# Reading a nanobody interface on a HigA2-like domain

An arginine on a short loop, flanked by a glycine and a leucine, marks this site on a HigA2-like helix-turn-helix domain-containing protein from Caudoviricetes. The binder is a nanobody. Every structure and binding effect described here is computed, not measured.

Target sequence: MSNNLYDLFEEDPTKASLLQVKAHVAIVIIQHVRASGLSQAEVGRLAKLTQPRVSELMRGRLHLFSLQALLNFAHRIGVPTNSACDGIQHVLRLG

Starting nanobody: QVQLQESGGGLVQAGGSLRLSCAASGTTSRIKIMGWYRQAPGKERELVASIFPGGVAFYADSVKGRFTISRDNAKNTVYLQMNSLKPEDTAVYYCAVSLGLGFMEPEDYDYWGQGTQVTVSS

Here is the predicted structure of the unmutated complex.
Amino acid sequence: MSNNLYDLFEEDPTKASLLQVKAHVAIVIIQHVRASGLSQAEVGRLAKLTQPRVSELMRGRLHLFSLQALLNFAHRIGVPTNSACDGIQHVLRLG
Amino acid sequence: QVQLQESGGGLVQAGGSLRLSCAASGTTSRIKIMGWYRQAPGKERELVASIFPGGVAFYADSVKGRFTISRDNAKNTVYLQMNSLKPEDTAVYYCAVSLGLGFMEPEDYDYWGQGTQVTVSS
Repeated sequence: MSNNLYDLFEEDPTKASLLQVKAHVAIVIIQHVRASGLSQAEVGRLAKLTQPRVSELMRGRLHLFSLQALLNFAHRIGVPTNSACDGIQHVLRLG
Repeated sequence: QVQLQESGGGLVQAGGSLRLSCAASGTTSRIKIMGWYRQAPGKERELVASIFPGGVAFYADSVKGRFTISRDNAKNTVYLQMNSLKPEDTAVYYCAVSLGLGFMEPEDYDYWGQGTQVTVSS
């Protein structure tokens, strides 16, 4: 099964679930960083990532990050746990 | 190659609504992210909204709560529903496609439409 490939027009909800979770977490991260006013270098120090790696995330290059990497990033920069869980809740709402 | 055709622009009074459409054609199976940008006279293009796989959306702070981006997978079309329009929303609105390299900067988008004018009068 191909991981980390995201087609915008994917119609199968089960194939979309990991894609949705990663996108939700990344968007929360990006919004948190923008609200903080921190430079990408400062964010890199907090997240223990290089500045180019932070830039890739801030540009939304989700195929370069695993879900675990995104969650670790969120934790290290102080994103509230409820924000990350909200993204998971949207994906895991089974009928 | 991807071709983009915007529609739905026009003149509307403040407080009104418009729905923009962006139909994608060509090699659409590789589209990862679609977005709407706008450019007012004398200003740089700014990101308005982006939509990701699974229907996840990002919004600029200036439009959050008023605009909704959505998609119709069967038609390869993305919509921007614009409610509570203000004169400062006046701009040419551009649809853009990213093949997966990013979404936050204009340089991250690989294909652009020709734009549709939105004019909000007071």

Numbering is sequential along each chain rather than by an antibody scheme. At the start, the binder's CDR3 meets that arginine, Arg61, and nearby Arg59. CDR2 lies along the target helix spanning Leu19 to Gln31, while CDR1 reaches the target's Leu8 and Phe9. Each mutant is made from, and compared with, the best design so far.

## CDR3 and the outer edge

What follows from T28D in CDR1 with L101Y in CDR3?

Prediction: Binding is about the same, so neither edit is kept. The pose shifts, and the binder's Tyr101 rests against the target's Leu19 and His63, whereas the leucine made a backbone hydrogen bond to Arg61. Asp28 finds no lasting partner.

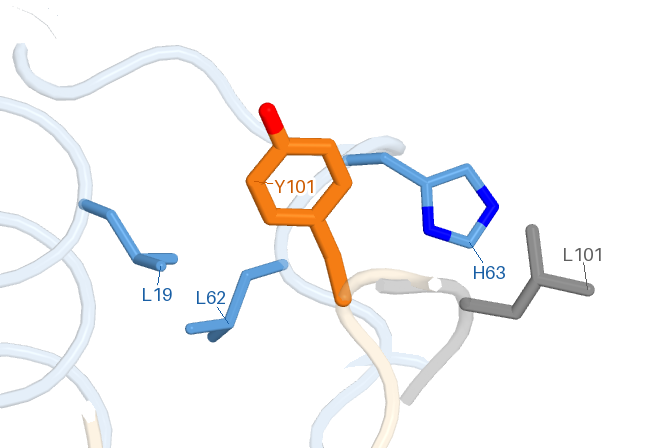
L101Y near target Leu19, Leu62 and His63, with the old binder overlaid on the new pose (old side chain gray, new orange, target residues blue). Only one of the repeated predictions is pictured each time, with dashes for its possible hydrogen bonds; the text counts only contacts that most of the models share.

How does M104I in CDR3 fare?

Prediction: It is predicted to boost binding greatly and is carried forward. Methionine lay against the target's Arg59, and isoleucine also covers Gly60. The binder's neighboring Phe103 trades the target's Ile30 for Ile27 and Leu62. A stiffer, branched side chain may seat the loop better, outweighing a lost salt bridge to Arg59.

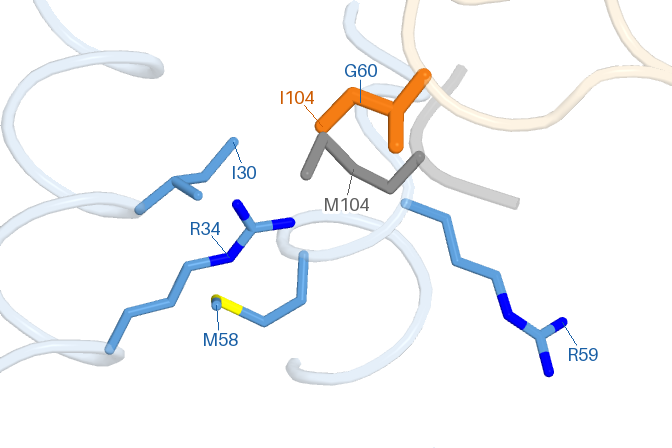
M104I beside target Ile30, Arg59 and Gly60.

What about T27A in CDR1 with G55W in CDR2?

Prediction: Predicted binding is essentially unchanged, and both edits are dropped. The binder's glycine only grazed the target's Gln20, and neither new side chain holds a contact. Added bulk seems to offer little without a surface to cover.

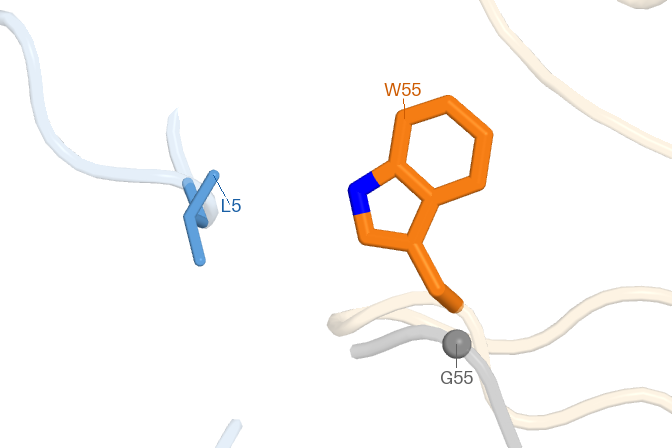
G55W with target Leu5.

## Between the helix and the arginine loop

What happens with I33T in CDR1, V56T in CDR2 and I104A in CDR3?

Prediction: The predicted effect is strongly negative. The mutant cannot be placed reliably. The binder's Val56 had touched the target's Gln20, Ala23 and His24, while Ile33 had no stable contact. Alanine may be too small to cover Arg59 and Gly60, but the edits cannot be separated.

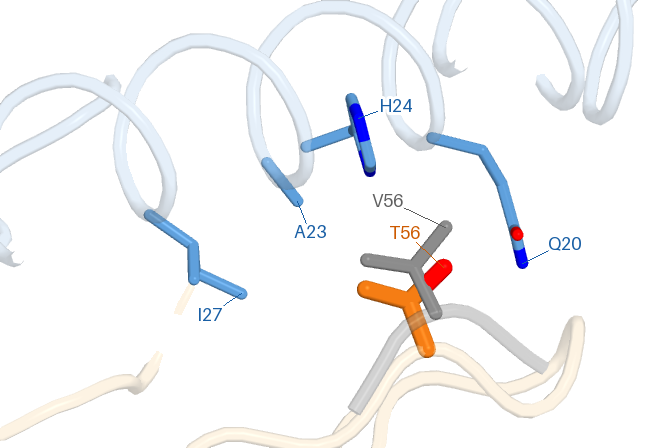
V56T near target Gln20, Ala23 and His24.

And F58Y in CDR2 with F103I and I104W in CDR3?

Prediction: Predicted binding is much weaker. No dependable pose emerges. The binder's Phe58 and Phe103 had met at the target's Ile27, with Ile104 close by, so reshaping all three plausibly disrupts a shared hydrophobic patch.

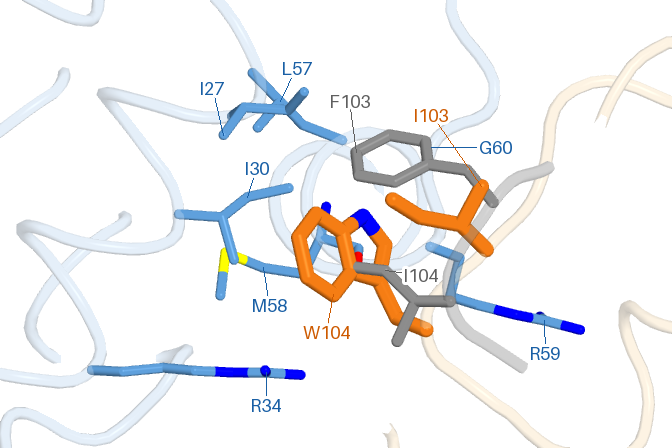
I104W and F103I near target Ile27, Ile30, Arg59 and Gly60.

Does E105T in CDR3 matter?

Prediction: It is predicted to diminish binding and is set aside. Glutamate lay along the target's Arg59, which threonine hardly reaches. Length and negative charge probably both suit that arginine.

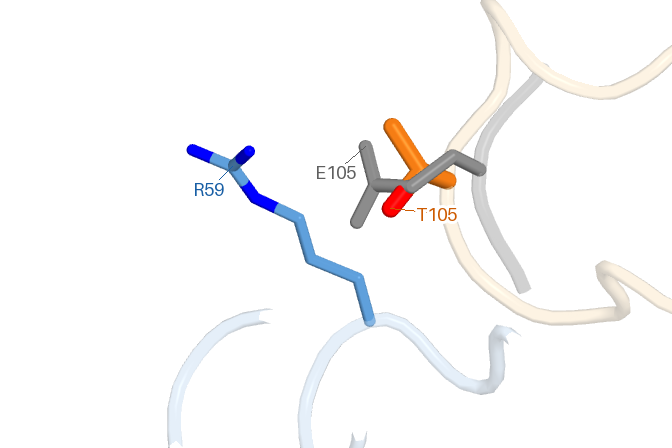
E105T beside target Arg59.

What does G102Q in CDR3 do?

Prediction: The predicted effect is large and negative. Glycine only brushed the target's Gly60 and Arg61. Glutamine leans on Arg61, but the binder's Leu101 loses its backbone hydrogen bond and packing with the target's His63. The long side chain may displace the loop.

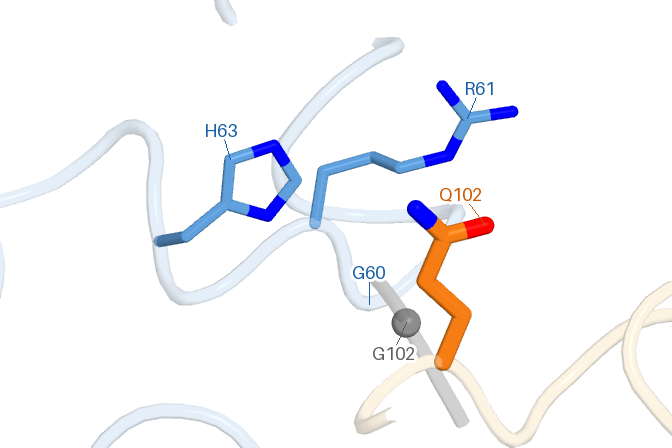
G102Q near target Gly60, Arg61 and His63.

How do F52L in CDR2 and G100I and F103N in CDR3 fare together?

Prediction: They are predicted to diminish binding sharply. The model finds no convincing arrangement. The binder's Phe52 had covered the target's Leu19, Ala23 and Leu62, and Gly100 had skimmed His63. Removing both aromatic rings likely costs hydrophobic contact, though no single edit can be blamed.

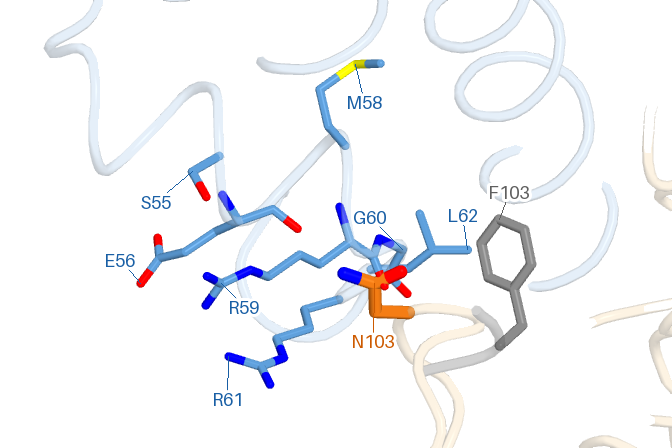
F103N overlaid on the earlier design's pose, near target Arg59, Gly60 and Leu62.

What about F103Y alone?

Prediction: Predicted binding is far weaker. The pose becomes uncertain. The binder's Phe103 had nestled among the target's Ile27, Gly60 and Leu62. Tyrosine adds only a hydroxyl, suggesting a snug pocket that poorly accommodates a polar tip.

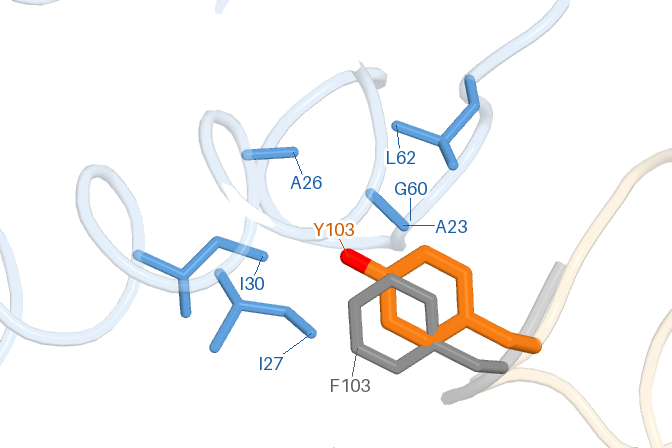
F103Y near target Ile27, Ile30, Gly60 and Leu62.

What follows from T27K in CDR1 with F52S in CDR2?

Prediction: The predicted effect is heavily negative. Again the binder has no trustworthy placement. Its Thr27 held no contact, so the likelier cause is serine leaving the target's Leu19, Ala23 and Leu62 uncovered.

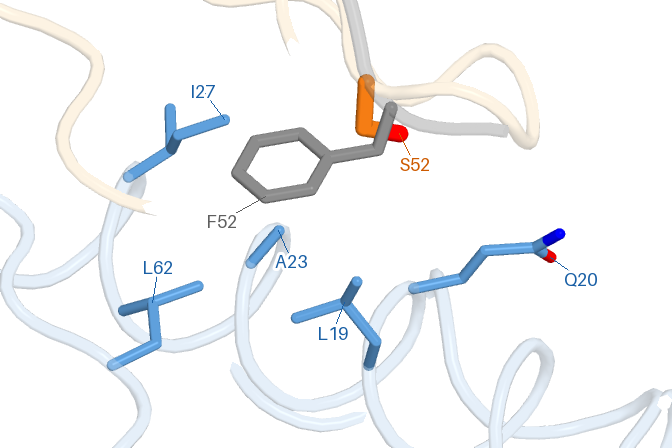
F52S near target Leu19, Ala23 and Leu62.

## CDR2 and the helix face

What happens with T27N and K32L in CDR1 plus V56T in CDR2?

Prediction: Predicted binding is stronger, and all three edits enter the best design so far. The binder's Thr56 keeps valine's contact with the target's Ala23 and adds a hydrogen bond to Gln20. The pose shifts, pairing the backbone of the binder's Leu101 with the target's Leu62. Asn27 and Leu32 make no firm contacts, but credit remains shared. V56T is evidently tolerable here, despite its earlier appearance in a poorly ranked mutant.

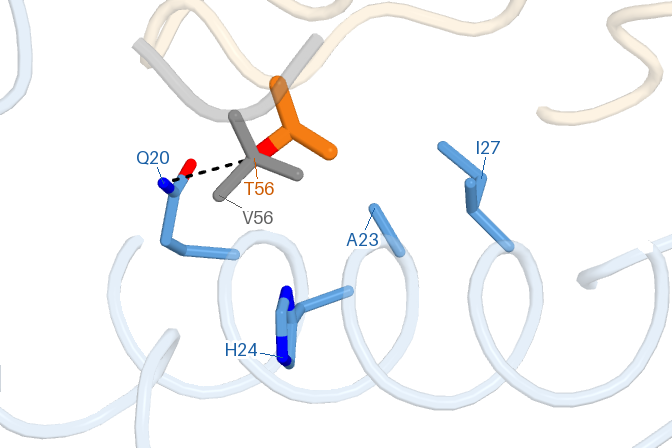
V56T beside target Gln20, Ala23 and His24.

How about F58Q in CDR2 with E107Y in CDR3?

Prediction: The pair is predicted to diminish binding greatly. No reliable complex is modelled. The binder gives up a ring that covered the target's Ile27, Ile30 and Arg34, and a charge that paired with Arg61. Either loss could matter.

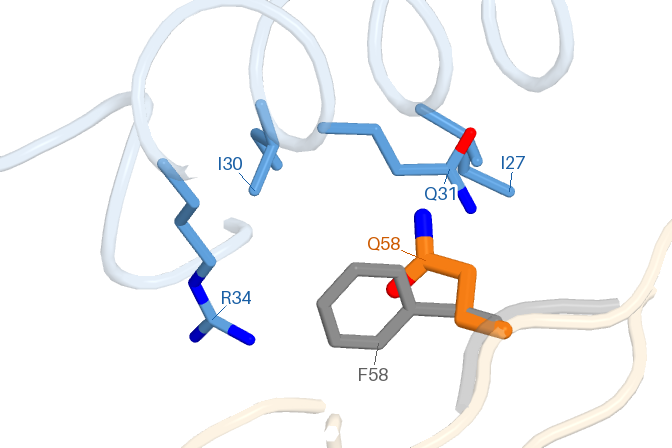
F58Q overlaid on the earlier design's pose, near target Ile27, Ile30 and Arg34.

And P53S in CDR2 with I104L in CDR3?

Prediction: Predicted binding is much weaker. Serine abandons proline's contact with the target's Leu19. The binder's Leu104 keeps Arg59 and Gly60 and adds Ile30, yet the backbone pairing of CDR3 with the target's Gly60 and Leu62 disappears. That pairing may matter more than extra packing.

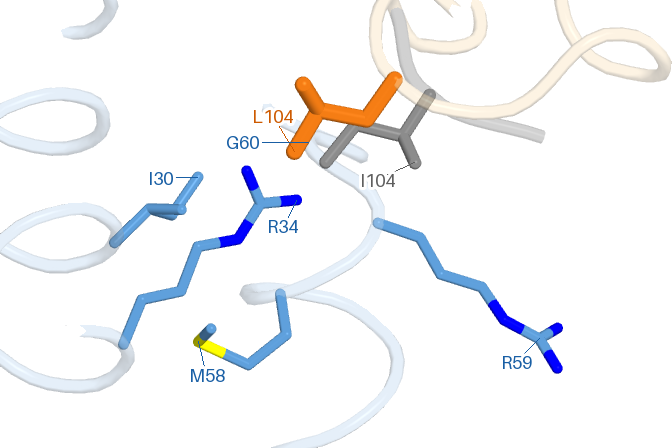
I104L beside target Ile30, Arg59 and Gly60.

What do P53T in CDR2 and F103Y and D108E in CDR3 do?

Prediction: The predicted effect is strongly negative. The pose is unresolved. F103Y did this alone, so little can be concluded about replacing the binder's Pro53, which touched the target's Leu19, or Asp108, which formed a salt bridge with Arg61.

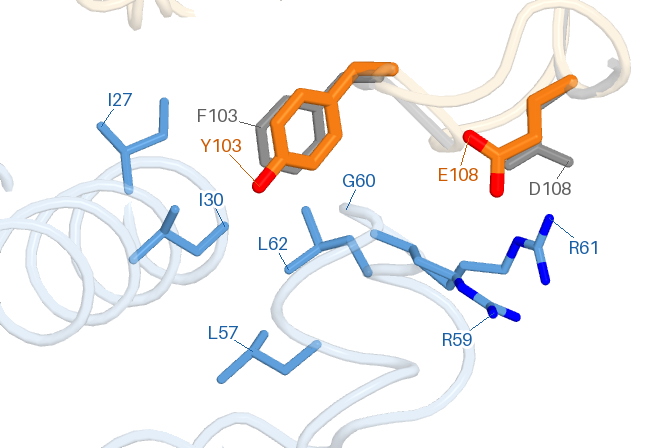
F103Y and D108E overlaid on the earlier design's pose, near target Ile27, Gly60 and Arg61.

How does F58Y fare by itself?

Prediction: It is predicted to diminish binding. Tyrosine retains the target's Ile27 and Ile30 and hydrogen bonds to Arg34, but the pose shifts and the binder's Pro53 leaves the target's Leu19. The new bond apparently does not repay the displacement.

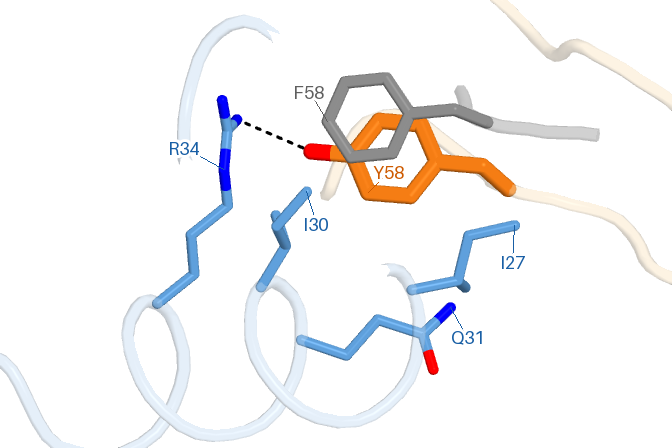
F58Y near target Ile27, Ile30 and Arg34.

And F58I?

Prediction: Predicted binding is far weaker. Isoleucine reaches only the target's Ile27, losing Ile30 and Arg34. As the pose moves, the binder's Phe52, Pro53 and Leu101 all slip off the target's Leu19. This position seems to need a ring's breadth as well as hydrophobicity.

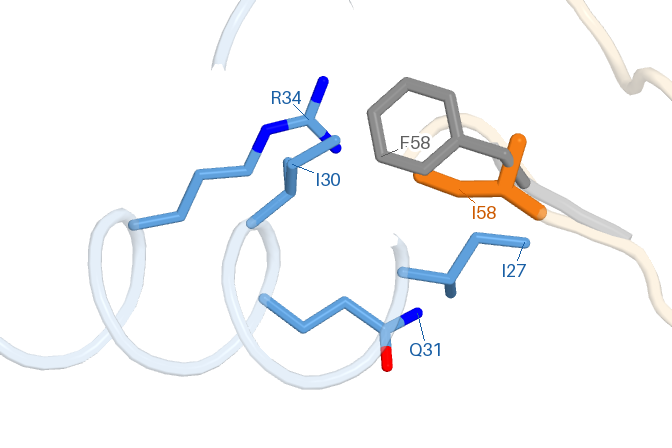
F58I near target Ile27, Ile30 and Arg34.

## CDR3 along the target backbone

What follows from L32K in CDR1 with I104M in CDR3?

Prediction: The predicted effect is large and negative. Both edits restore starting residues. The binder's Lys32 picks up the target's Phe9, while Met104 trades Gly60 for Ile30, and the backbone pairing with Leu62 is lost. This fits the earlier preference for isoleucine, though lysine may contribute.

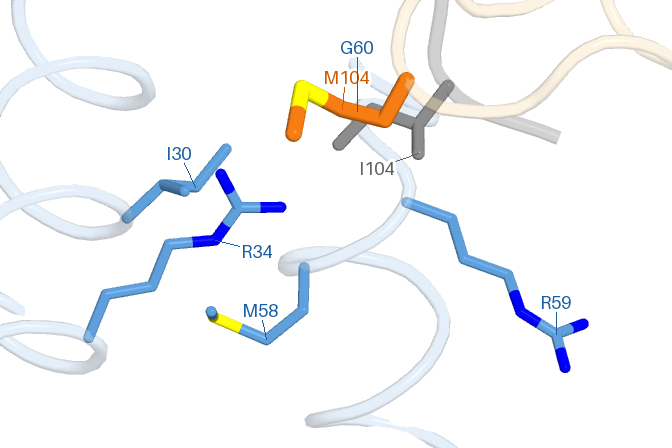
I104M beside target Ile30, Arg59 and Gly60.

What happens with L101E and G102V in CDR3?

Prediction: They are predicted to boost binding, and both are kept. The binder's Glu101 preserves leucine's contacts with the target's Leu19, Leu62 and His63, adds a salt bridge to Lys22, and extends the backbone pairing to His63. Val102 only skims the target loop. Being compact and suited to extended backbones, it may fit where glutamine did not, but neither edit was tried alone.

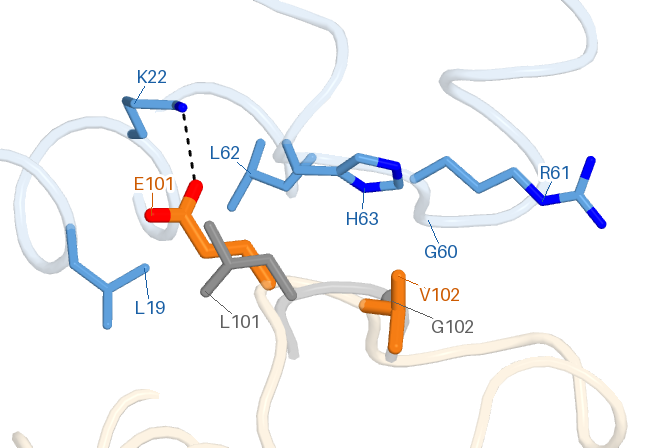
L101E and G102V near target Leu19, Lys22, Leu62 and His63.

## What this target wants

The best design overall carries T27N, K32L, V56T, L101E, G102V and M104I. Its modelled interface is confident, and its predicted binding is far stronger than the start's.

Final nanobody: QVQLQESGGGLVQAGGSLRLSCAASGNTSRILIMGWYRQAPGKERELVASIFPGGTAFYADSVKGRFTISRDNAKNTVYLQMNSLKPEDTAVYYCAVSLGEVFIEPEDYDYWGQGTQVTVSS

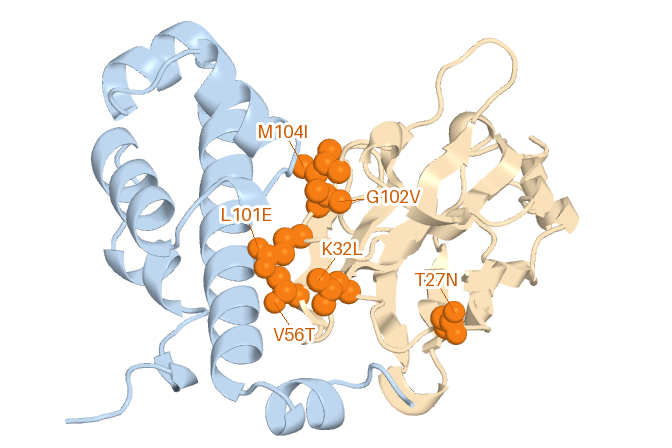
The final complex, with the target pale blue, the binder pale orange and side chains that differ from the start as orange spheres.

The predictions favor phenylalanines at binder positions 52, 58 and 103, covering the target's Leu19, Ala23, Ile27, Ile30 and Leu62. They favor isoleucine at 104 over the target's Arg59 and Gly60, and a CDR3 backbone that pairs with Gly60, Leu62 and His63.

Around this core, the favored binder is acidic: Glu101 faces the target's Lys22, Glu105 faces Arg59, and Glu107 and Asp108 face Arg61. The binder's Pro53 rests on the target's Leu19, and its Thr56 ends up hydrogen bonded to His24.

The predictions disfavor tyrosine at binder positions 58 and 103, smaller replacements for the phenylalanines, glutamine at 102 and threonine at 105. A new contact appears to be a poor trade when it unseats the hydrophobic core or the backbone pairing.